# Reading a Nanobody Interface on an Anti-Sigma Factor Antagonist

## The target and its site

What is the binder asked to hold? The target is an anti-sigma factor antagonist from Clostridia, from a family of bacterial proteins that bind anti-sigma factors and so help control transcription.

Target sequence: MPVTIETNGSTMTARLSGELDHHHTQKLREEIDRSVQKERPARLALDFSGVEFMDSSGIGLVLGRYRMMQELNGKLVLRAMPPHIRRVMRVAGIGSLEIEEESCV

The site combines helices with a nearby loop. The target's L61 and L63 offer greasy surface, G60 and G64 leave little side-chain bulk, and R29, R65 and R67 bring positive charge. Close by lie G93, S96 and the negatively charged E98.

The binder is a nanobody, a single antibody domain that reaches its target mainly through three loops, CDR1, CDR2 and CDR3. Residues are numbered sequentially along each chain.

Starting binder sequence: EVQLVESGGGLVQAGGSLRLSCAASGSTSDFFLMRWYRQAPGKQRELVASITDRGNTLYVDSVKGRFTISRDNAENTLYLQMNSLKPEDTAVYYCWDFVYSGSDEVYWGQGTQVTVSS

Predicted complex (target, then binder):
């Protein structure tokens, strides 16, 4: 599954879609990380509006990108999470990291 | 490869205390996030407590005020102090680590049994 990456000012948005599982996350991670390392945005937003399913591999994608942005002194933002994805995040304890969230925008 | 070994479990009376430890061995890595999970017989494994490398903690409501998670970064060791134990705390307790390493690796321990008698 391709990821769409856009940069607007100091914010990079990675639009995710489909299934975030073992089969799909490796390529997504590589594309996001390459773009972030090249552009070094102040904010990386992960947009979940097109995500249909997410398992532990998807949680790993979030955690790894959070750590990466900390190393760059930037911020990770979780954007447009559908209710079922938000529930997966809550059960996985993502709230313990105080990651910024943006609804629907 | 990282291996996680839990210890400190056992049988204790209600109201008692136990301290669980989880030692990480193998390749020494940057442990970003460490957690305790537990699984009671016939139930799903559930998060108990979480701690980051910066010391931020999270507890599920059922253990707040009774359990304390801590870590020793120099020794790569995770702890869970369990006070005022109740029979419903009976479960196998699992150590869990997330290592940021380009492949976003998660490690589980083998578990340690905690049994709280009424």
């Amino acid at each position: 599954m391709p990821v769409t990456i856009e940069t607007n000012g100091s914010t990079m948005t990675a639009r995710l879609s489909g299934e975030l599982d073992h089969h799909h996350t490796q390529k997504l991670r590589e594309e996001i990380d390459r773009s972030v390392q090249k552009e070094r945005p102040a904010r990386l937003a992960l947009d979940f509006s097109g995500v249909e399913f997410m398992d532990s591999s998807g949680i790993g994608l979030v955690l790894g990108r959070y750590r990466m942005m900390q190393e760059l002194n930037g911020k990770l933002v979780l954007r447009a999470m559908p209710p079922h994805i938000r529930r997966v995040m809550r059960v996985a304890g993502i709230g313990s990291l105080e990651i910024e969230e943006e609804s629907c925008v | 490869e990282v291996q996680l070994v839990e210890s400190g479990g056992g049988l204790v009376q209600a109201g008692g205390s136990l301290r669980l430890s989880c030692a990480a061995s193998g390749s020494t890595s940057d442990f970003f996030l460490m957690r305790w999970y537990r699984q009671a017989p016939g139930k799903q494994r559930e998060l108990v407590a979480s701690i980051t490398d910066r010391g931020n903690t999270l507890y599920v409501d059922s253990v707040k005020g009774r359990f304390t998670i801590s870590r020793d970064n120099a020794e790569n060791t995770l702890y869970l102090q369990m006070n005022s134990l109740k029979p419903e705390d009976t479960a196998v307790y699992y150590c869990w680590d997330f290592v940021y390493s380009g492949s976003d690796e998660v490690y589980w321990g083998q578990g340690t049994q905690v049994t709280v008698s009424s």

The modelling finds no placement for this starting design that can be trusted. Everything here is computed, not measured: the structures are models, and each binding effect is a model's estimate of the interface.

## CDR2 near S96, CDR3 near R29

What happens when CDR2 trades a greasy chain for an aromatic one, L58Y, while CDR3 takes the slightly larger V106I? The L58Y/V106I mutant is predicted to bind better than the start, and both mutations are carried forward. Y58 now rests against the target's S96, while I106 only grazes S56 and I59. With no reliable earlier placement to compare, the contacts cannot divide the credit.

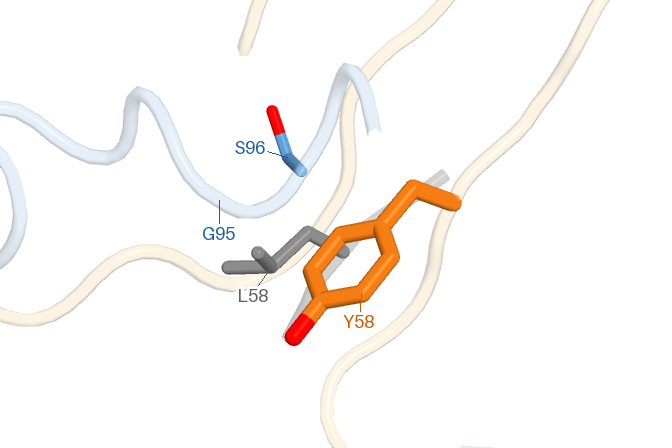
L58Y beside the target's G95 and S96, with the old side chain in gray, the new one in orange and the target's residues in blue. Dashes in these pictures mark polar contacts in a single prediction; a bond that most other predictions lack is treated as absent in the text.

Can CDR3 accept a smaller aromatic ring and lose an acid at once, as in W96F/D104H? This mutant is predicted to bind far worse, so the running best stands. There, W96 sits against the target's L63, and D104 forms salt bridges with R29 and R65 while touching G60. The mutant has no reliable placement. Losing the negative charge opposite two arginines probably hurts, but the pair leaves each share open.

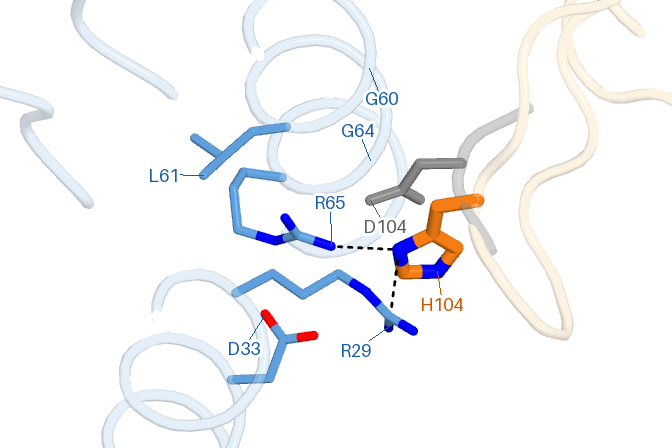
D104H, drawn with the target's R29, D33, G60, L61, G64 and R65.

Now take one change in CDR1 and one in CDR3: D30H and F98Q. Does the interface tolerate them? Binding is predicted to weaken greatly, and neither mutation is kept. In the running best, D30 makes only slight contact with the target's R67, whereas F98 covers G60, L63 and G64. No dependable placement survives. Swapping an aromatic ring for a polar chain probably suits this greasy patch poorly, though D30H may contribute.

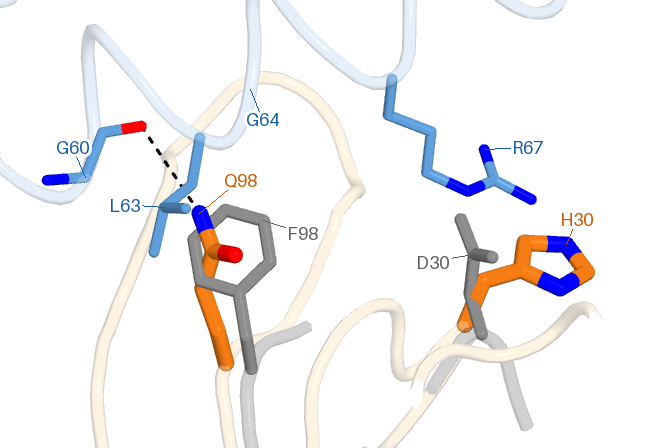
F98Q and D30H, drawn with the target's G60, L63, G64 and R67.

Does Y58 need its hydroxyl, and would an acid help at CDR3 position 102? The Y58F/G102E mutant is predicted to bind about as well as the running best, which stays unchanged. F58 still lies against S96, so the ring may be what matters there. E102 gains a hydrogen bond from its own backbone to the target's R29, where G102 made only light contact, yet no overall gain is predicted.

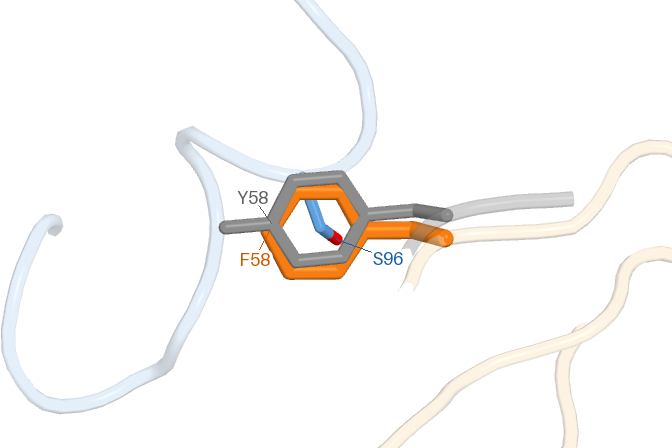
Y58F beside the target's S96.

What if CDR2 gains a positive charge, N56K, and position 102 takes a small polar residue, G102S? This mutant is predicted to bind better and becomes the running best with both mutations. K56 forms a salt bridge with the target's E98, which N56 did not contact steadily. S102 makes a backbone hydrogen bond to R29. The opposite charges at K56 and E98 offer a plausible reason, but the two effects are not separated.

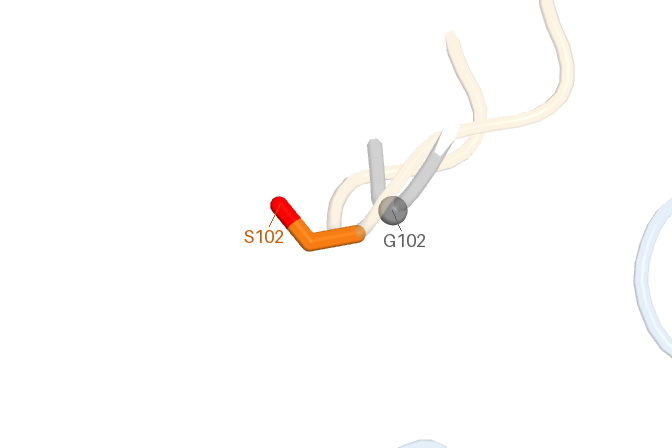
G102S, with no target residue close enough to be drawn.

Could a larger, greasy residue serve in CDR2, S50L, alongside one extra methyl group in CDR3, S103T? Binding is predicted to weaken greatly, and both mutations are dropped. S50 had touched the target's S96 lightly, and S103 had done the same with R29. Neither replacement has a trustworthy placement. Leucine's bulk and lack of polarity may fit poorly beside S96, but S103T could also be at fault.

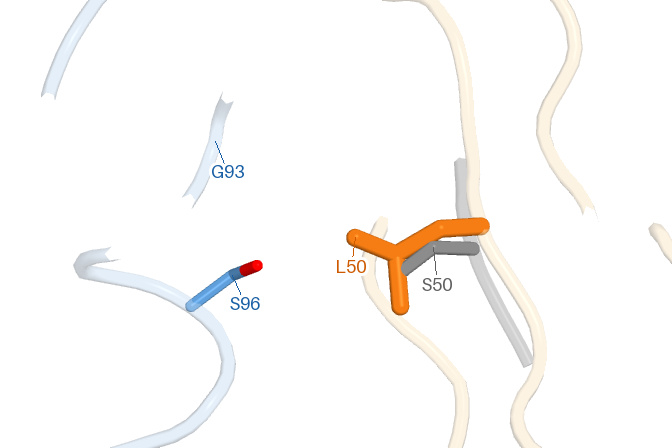
S50L, drawn with the target's G93 and S96.

## The R29 and L63 contacts, and the edge of CDR2

How much depends on the charge of D104? D104N tests it alone, keeping a similar size but removing the charge. The mutant is predicted to bind far worse, and D104 stays. N104 still touches the target's G60, but the salt bridges to R29 and R65 are gone, as is the packing against R29. Because nothing else changes, this points to the negative charge itself.

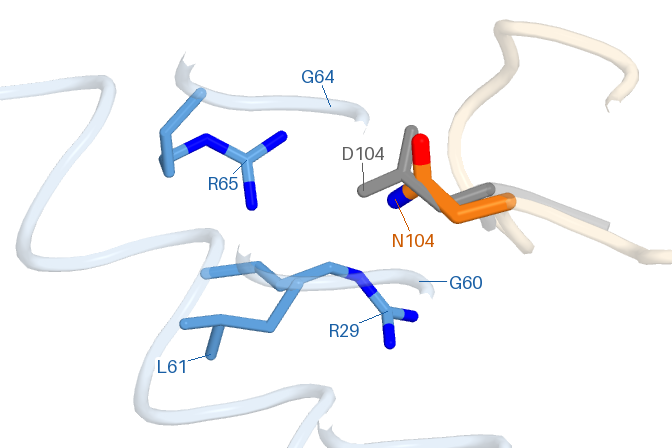
D104N, drawn with the target's R29, G60, L61, G64 and R65.

Can a residue matter without touching the target? In CDR2, T57I swaps a small polar side chain for a greasier one. It is predicted to strengthen binding and joins the running best. Neither T57 nor I57 holds a steady contact with the target, though neighboring K56 now also packs against L97. That is a modest clue, not a full explanation.

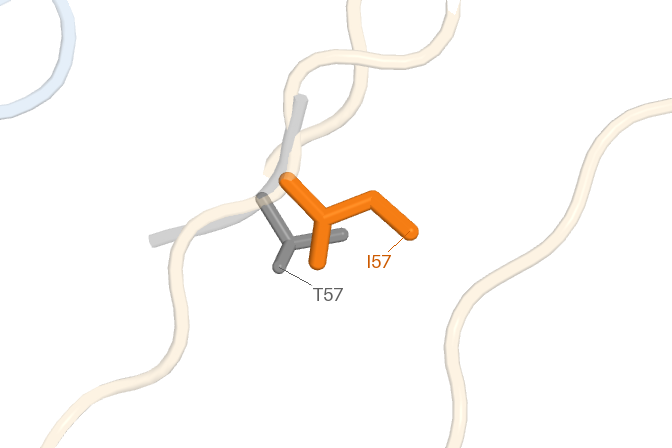
T57I, with no target residue close enough to be drawn.

What if the broad aromatic W96 in CDR3 becomes a charged lysine? W96K is predicted to weaken binding greatly, so W96 remains. K96 loses the contact with the target's L63, and R35 in CDR1 loses its contacts with G93 as well. A charged chain is probably a poor partner for a leucine, and here the change stands alone.

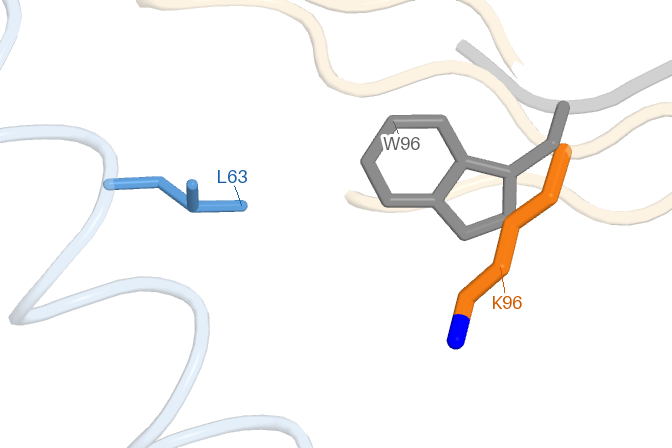
W96K beside the target's L63.

## CDR1 beside the G93 loop

Do greasy residues substitute freely for one another? L33I reshapes a side chain in CDR1, while F98M replaces a ring in CDR3 with a flexible chain. Together they are predicted to bind worse, and neither is kept. I33 retains L33's contacts with the target's L63 and L97. M98 keeps L63 but loses G60 and G64, so the missing ring may be the larger problem, though the pair does not prove it.

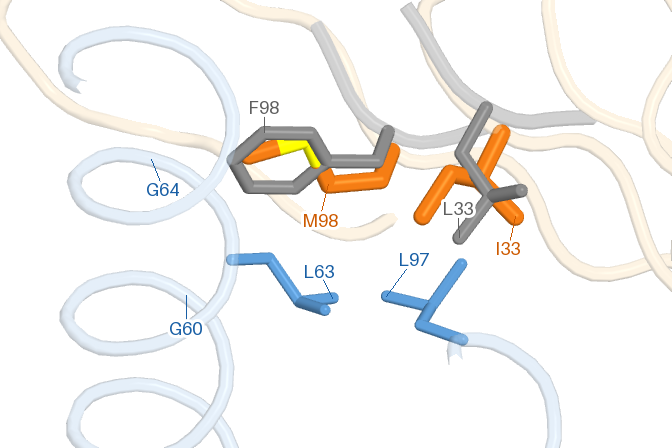
F98M and L33I, drawn with the target's G60, L63, G64 and L97.

What becomes of CDR1 if its arginine turns into proline, R35P, while CDR3 takes S103L? The mutant is predicted to bind far worse, and the running best holds. Its R35 side chain hydrogen-bonds to the backbone of the target's A92 and G93, and S103 makes a backbone hydrogen bond to R29. Neither replacement is placed reliably. Proline cannot replace arginine's long polar chain, a likely cost, but S103L remains a second suspect.

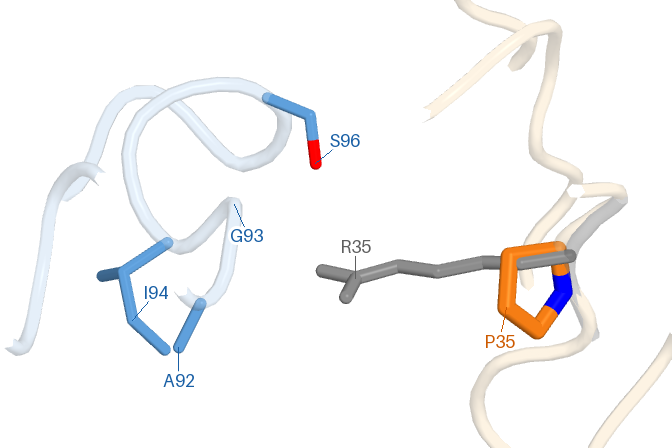
R35P laid onto the earlier design's pose, drawn with the target's A92, G93, I94 and S96.

And F31I, which exchanges an aromatic CDR1 side chain for a smaller greasy one? It is predicted to bind better, and I31 is carried forward. Yet neither F31 nor I31 has a steady contact with the target, and no other contact change accounts for the gain. The contacts leave this result unexplained.

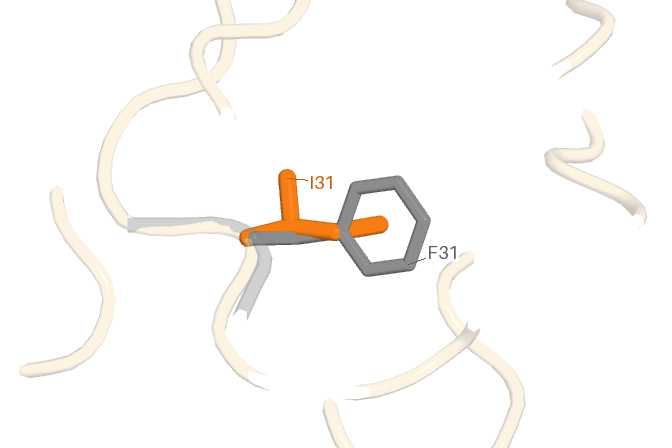
F31I, with no target residue close enough to be drawn.

Does CDR3 manage with a greasy but non-aromatic residue at 98 when 104 also changes, as in F98L/D104H? Predicted binding is far weaker, and both original residues stay. The running best had F98 against the target's G60, L63 and G64, and D104 paired with R29 and R65; the mutant has no dependable placement. D104N has already shown that losing this acid alone is costly, so F98L cannot be judged here.

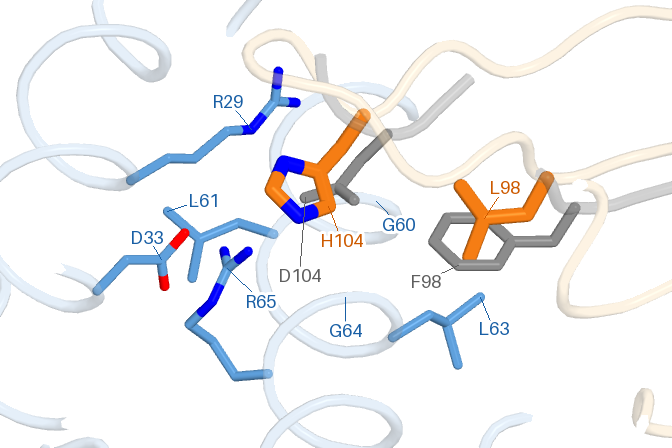
D104H and F98L, drawn with the target's R29, D33, G60, L61, L63, G64 and R65.

## S96 and E98 beneath CDR2

What if CDR2 receives a small acid, S50D, and exchanges one positive charge for another, K56R? The mutant is predicted to bind better, and both mutations enter the running best. D50 hydrogen-bonds to the target's S96, which S50 only touched, and R35 gains a hydrogen bond to S96 too. R56 keeps the salt bridge with E98 but gives up K56's contact with L97. The added polar contacts at S96 may help, though the two mutations arrive together.

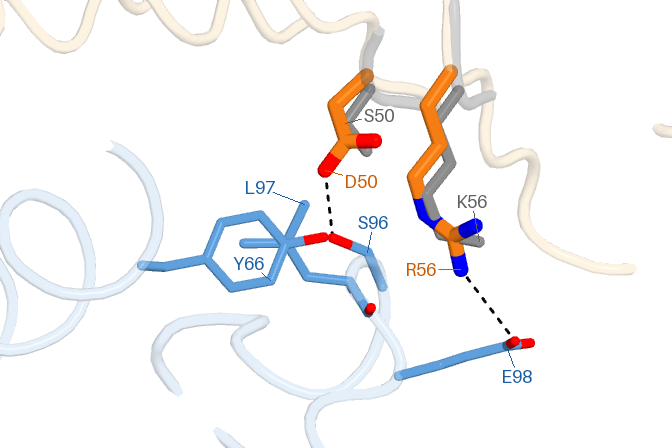
K56R and S50D, drawn with the target's Y66, S96, L97 and E98.

Would plain serines do at both places? D50S/R56S is predicted to bind worse, so D50 and R56 stay. S50 returns to light contact with S96, and S56 loses the salt bridge with the target's E98. Serine is polar but uncharged, so it cannot replace that charge pairing. How the loss divides between the positions remains unknown.

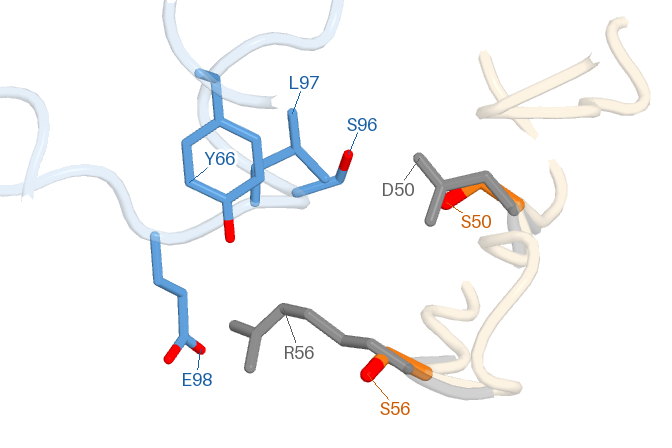
R56S and D50S, drawn with the target's Y66, S96, L97 and E98.

Can CDR1 swap characters, with its aromatic F32 becoming serine and its charged R35 becoming phenylalanine? F32S/R35F is predicted to weaken binding greatly, and neither mutation is adopted. F32 had packed against the target's Y66 and R67, while R35 had hydrogen-bonded to S96 and the backbone of A92 and G93. No reliable placement remains. Phenylalanine cannot make R35's side-chain hydrogen bonds, but F32S may share the blame.

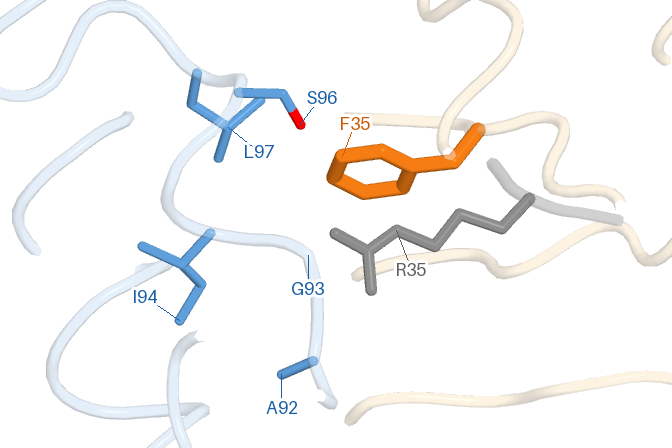
R35F, drawn with the target's A92, G93, I94, S96 and L97.

## CDR3 across G60 and G64

Suppose the acid in CDR3 moves: Y100D adds one, while D104W replaces another with a large ring. Can new contacts compensate? The mutant is predicted to bind far worse, and the running best is retained. D100 forms salt bridges with the target's R29 and R67, and W104 spreads over T25, Q26, R29, G60 and L61. But D104's salt bridges disappear, W96 leaves L63, and F98 leaves G64. More contacts at one spot evidently need not make a better predicted interface.

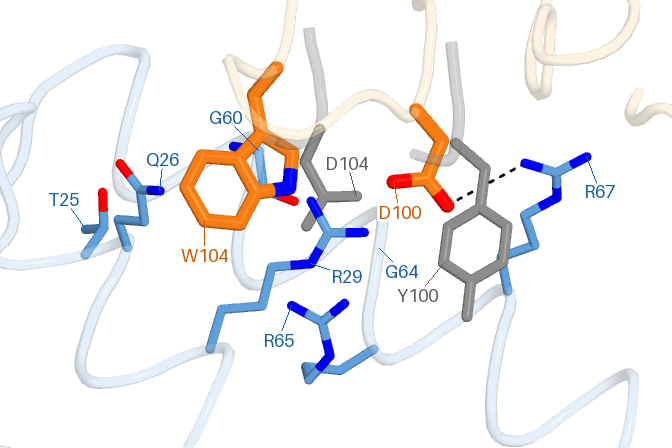
D104W and Y100D, drawn with the target's T25, Q26, R29, G60, G64, R65 and R67.

What does a single hydroxyl do on the ring at 98? F98Y is predicted to bind worse, so F98 stays. Y98 still covers the target's G60, L63 and G64, and even gains a side-chain hydrogen bond to the backbone of G64. Meanwhile, Y100 loses its contact with M68. Added polarity in a greasy spot may be unfavorable, but the contacts do not settle the matter.

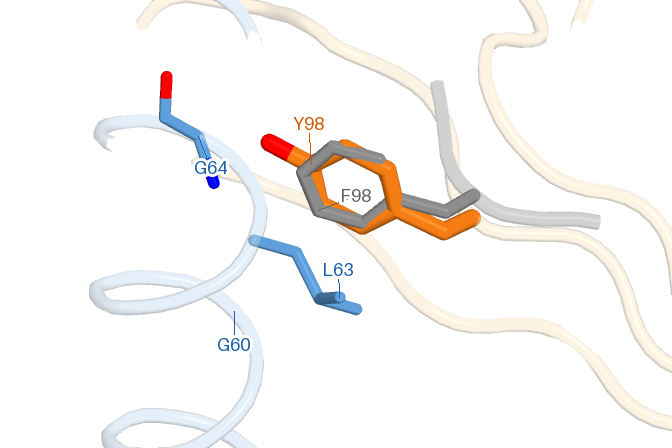
F98Y beside the target's G60, L63 and G64.

Which design is the overall best, then? It is the one carrying F31I, S50D, N56R, T57I, L58Y, G102S and V106I relative to the start. It is predicted to bind far better than the starting design, with a confidently modelled interface.

Final binder sequence: EVQLVESGGGLVQAGGSLRLSCAASGSTSDIFLMRWYRQAPGKQRELVADITDRGRIYYVDSVKGRFTISRDNAENTLYLQMNSLKPEDTAVYYCWDFVYSSSDEIYWGQGTQVTVSS

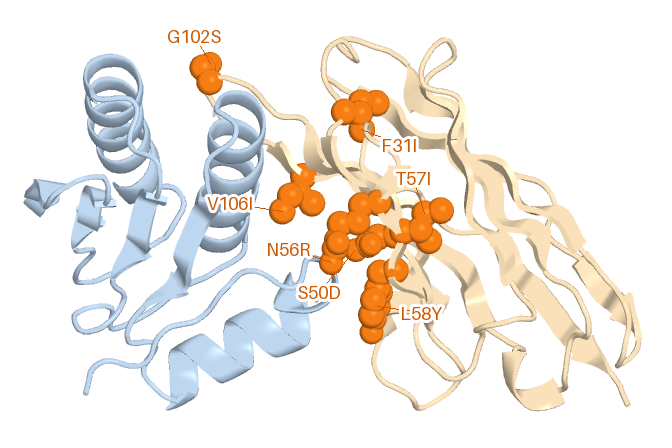
The whole final complex, with the target in pale blue, the binder in pale orange and the side chains that differ from the start as orange spheres.

## What this target wants from a binder

What do the predictions favor? First, an acid at D104, facing the target's R29 and R65. Every replacement tried there is predicted to do far worse, and D104N shows the loss on its own.

Next, they favor aromatic residues over the greasy patch: W96 against L63, and F98 across G60, L63 and G64. Lysine at 96 fails alone in the predictions, and even tyrosine at 98 costs something. The other changes at these positions came in pairs, so their shares are less certain.

Around the G93 loop, the predictions favor keeping R35 for its hydrogen bonds, D50 to meet S96, and a positive charge at 56 to meet E98. The evidence for each comes from paired mutations. An aromatic ring at 58 suits S96, with tyrosine and phenylalanine looking similar. Isoleucines at 31 and 57 also help in the predictions, for reasons the contacts do not make clear.

What is best avoided? Removing the charge at 104, putting a charge at 96, or trading F98 for the other residues tried. And a newly gained contact is no guarantee: E102, W104 and Y98 each add one without a predicted improvement.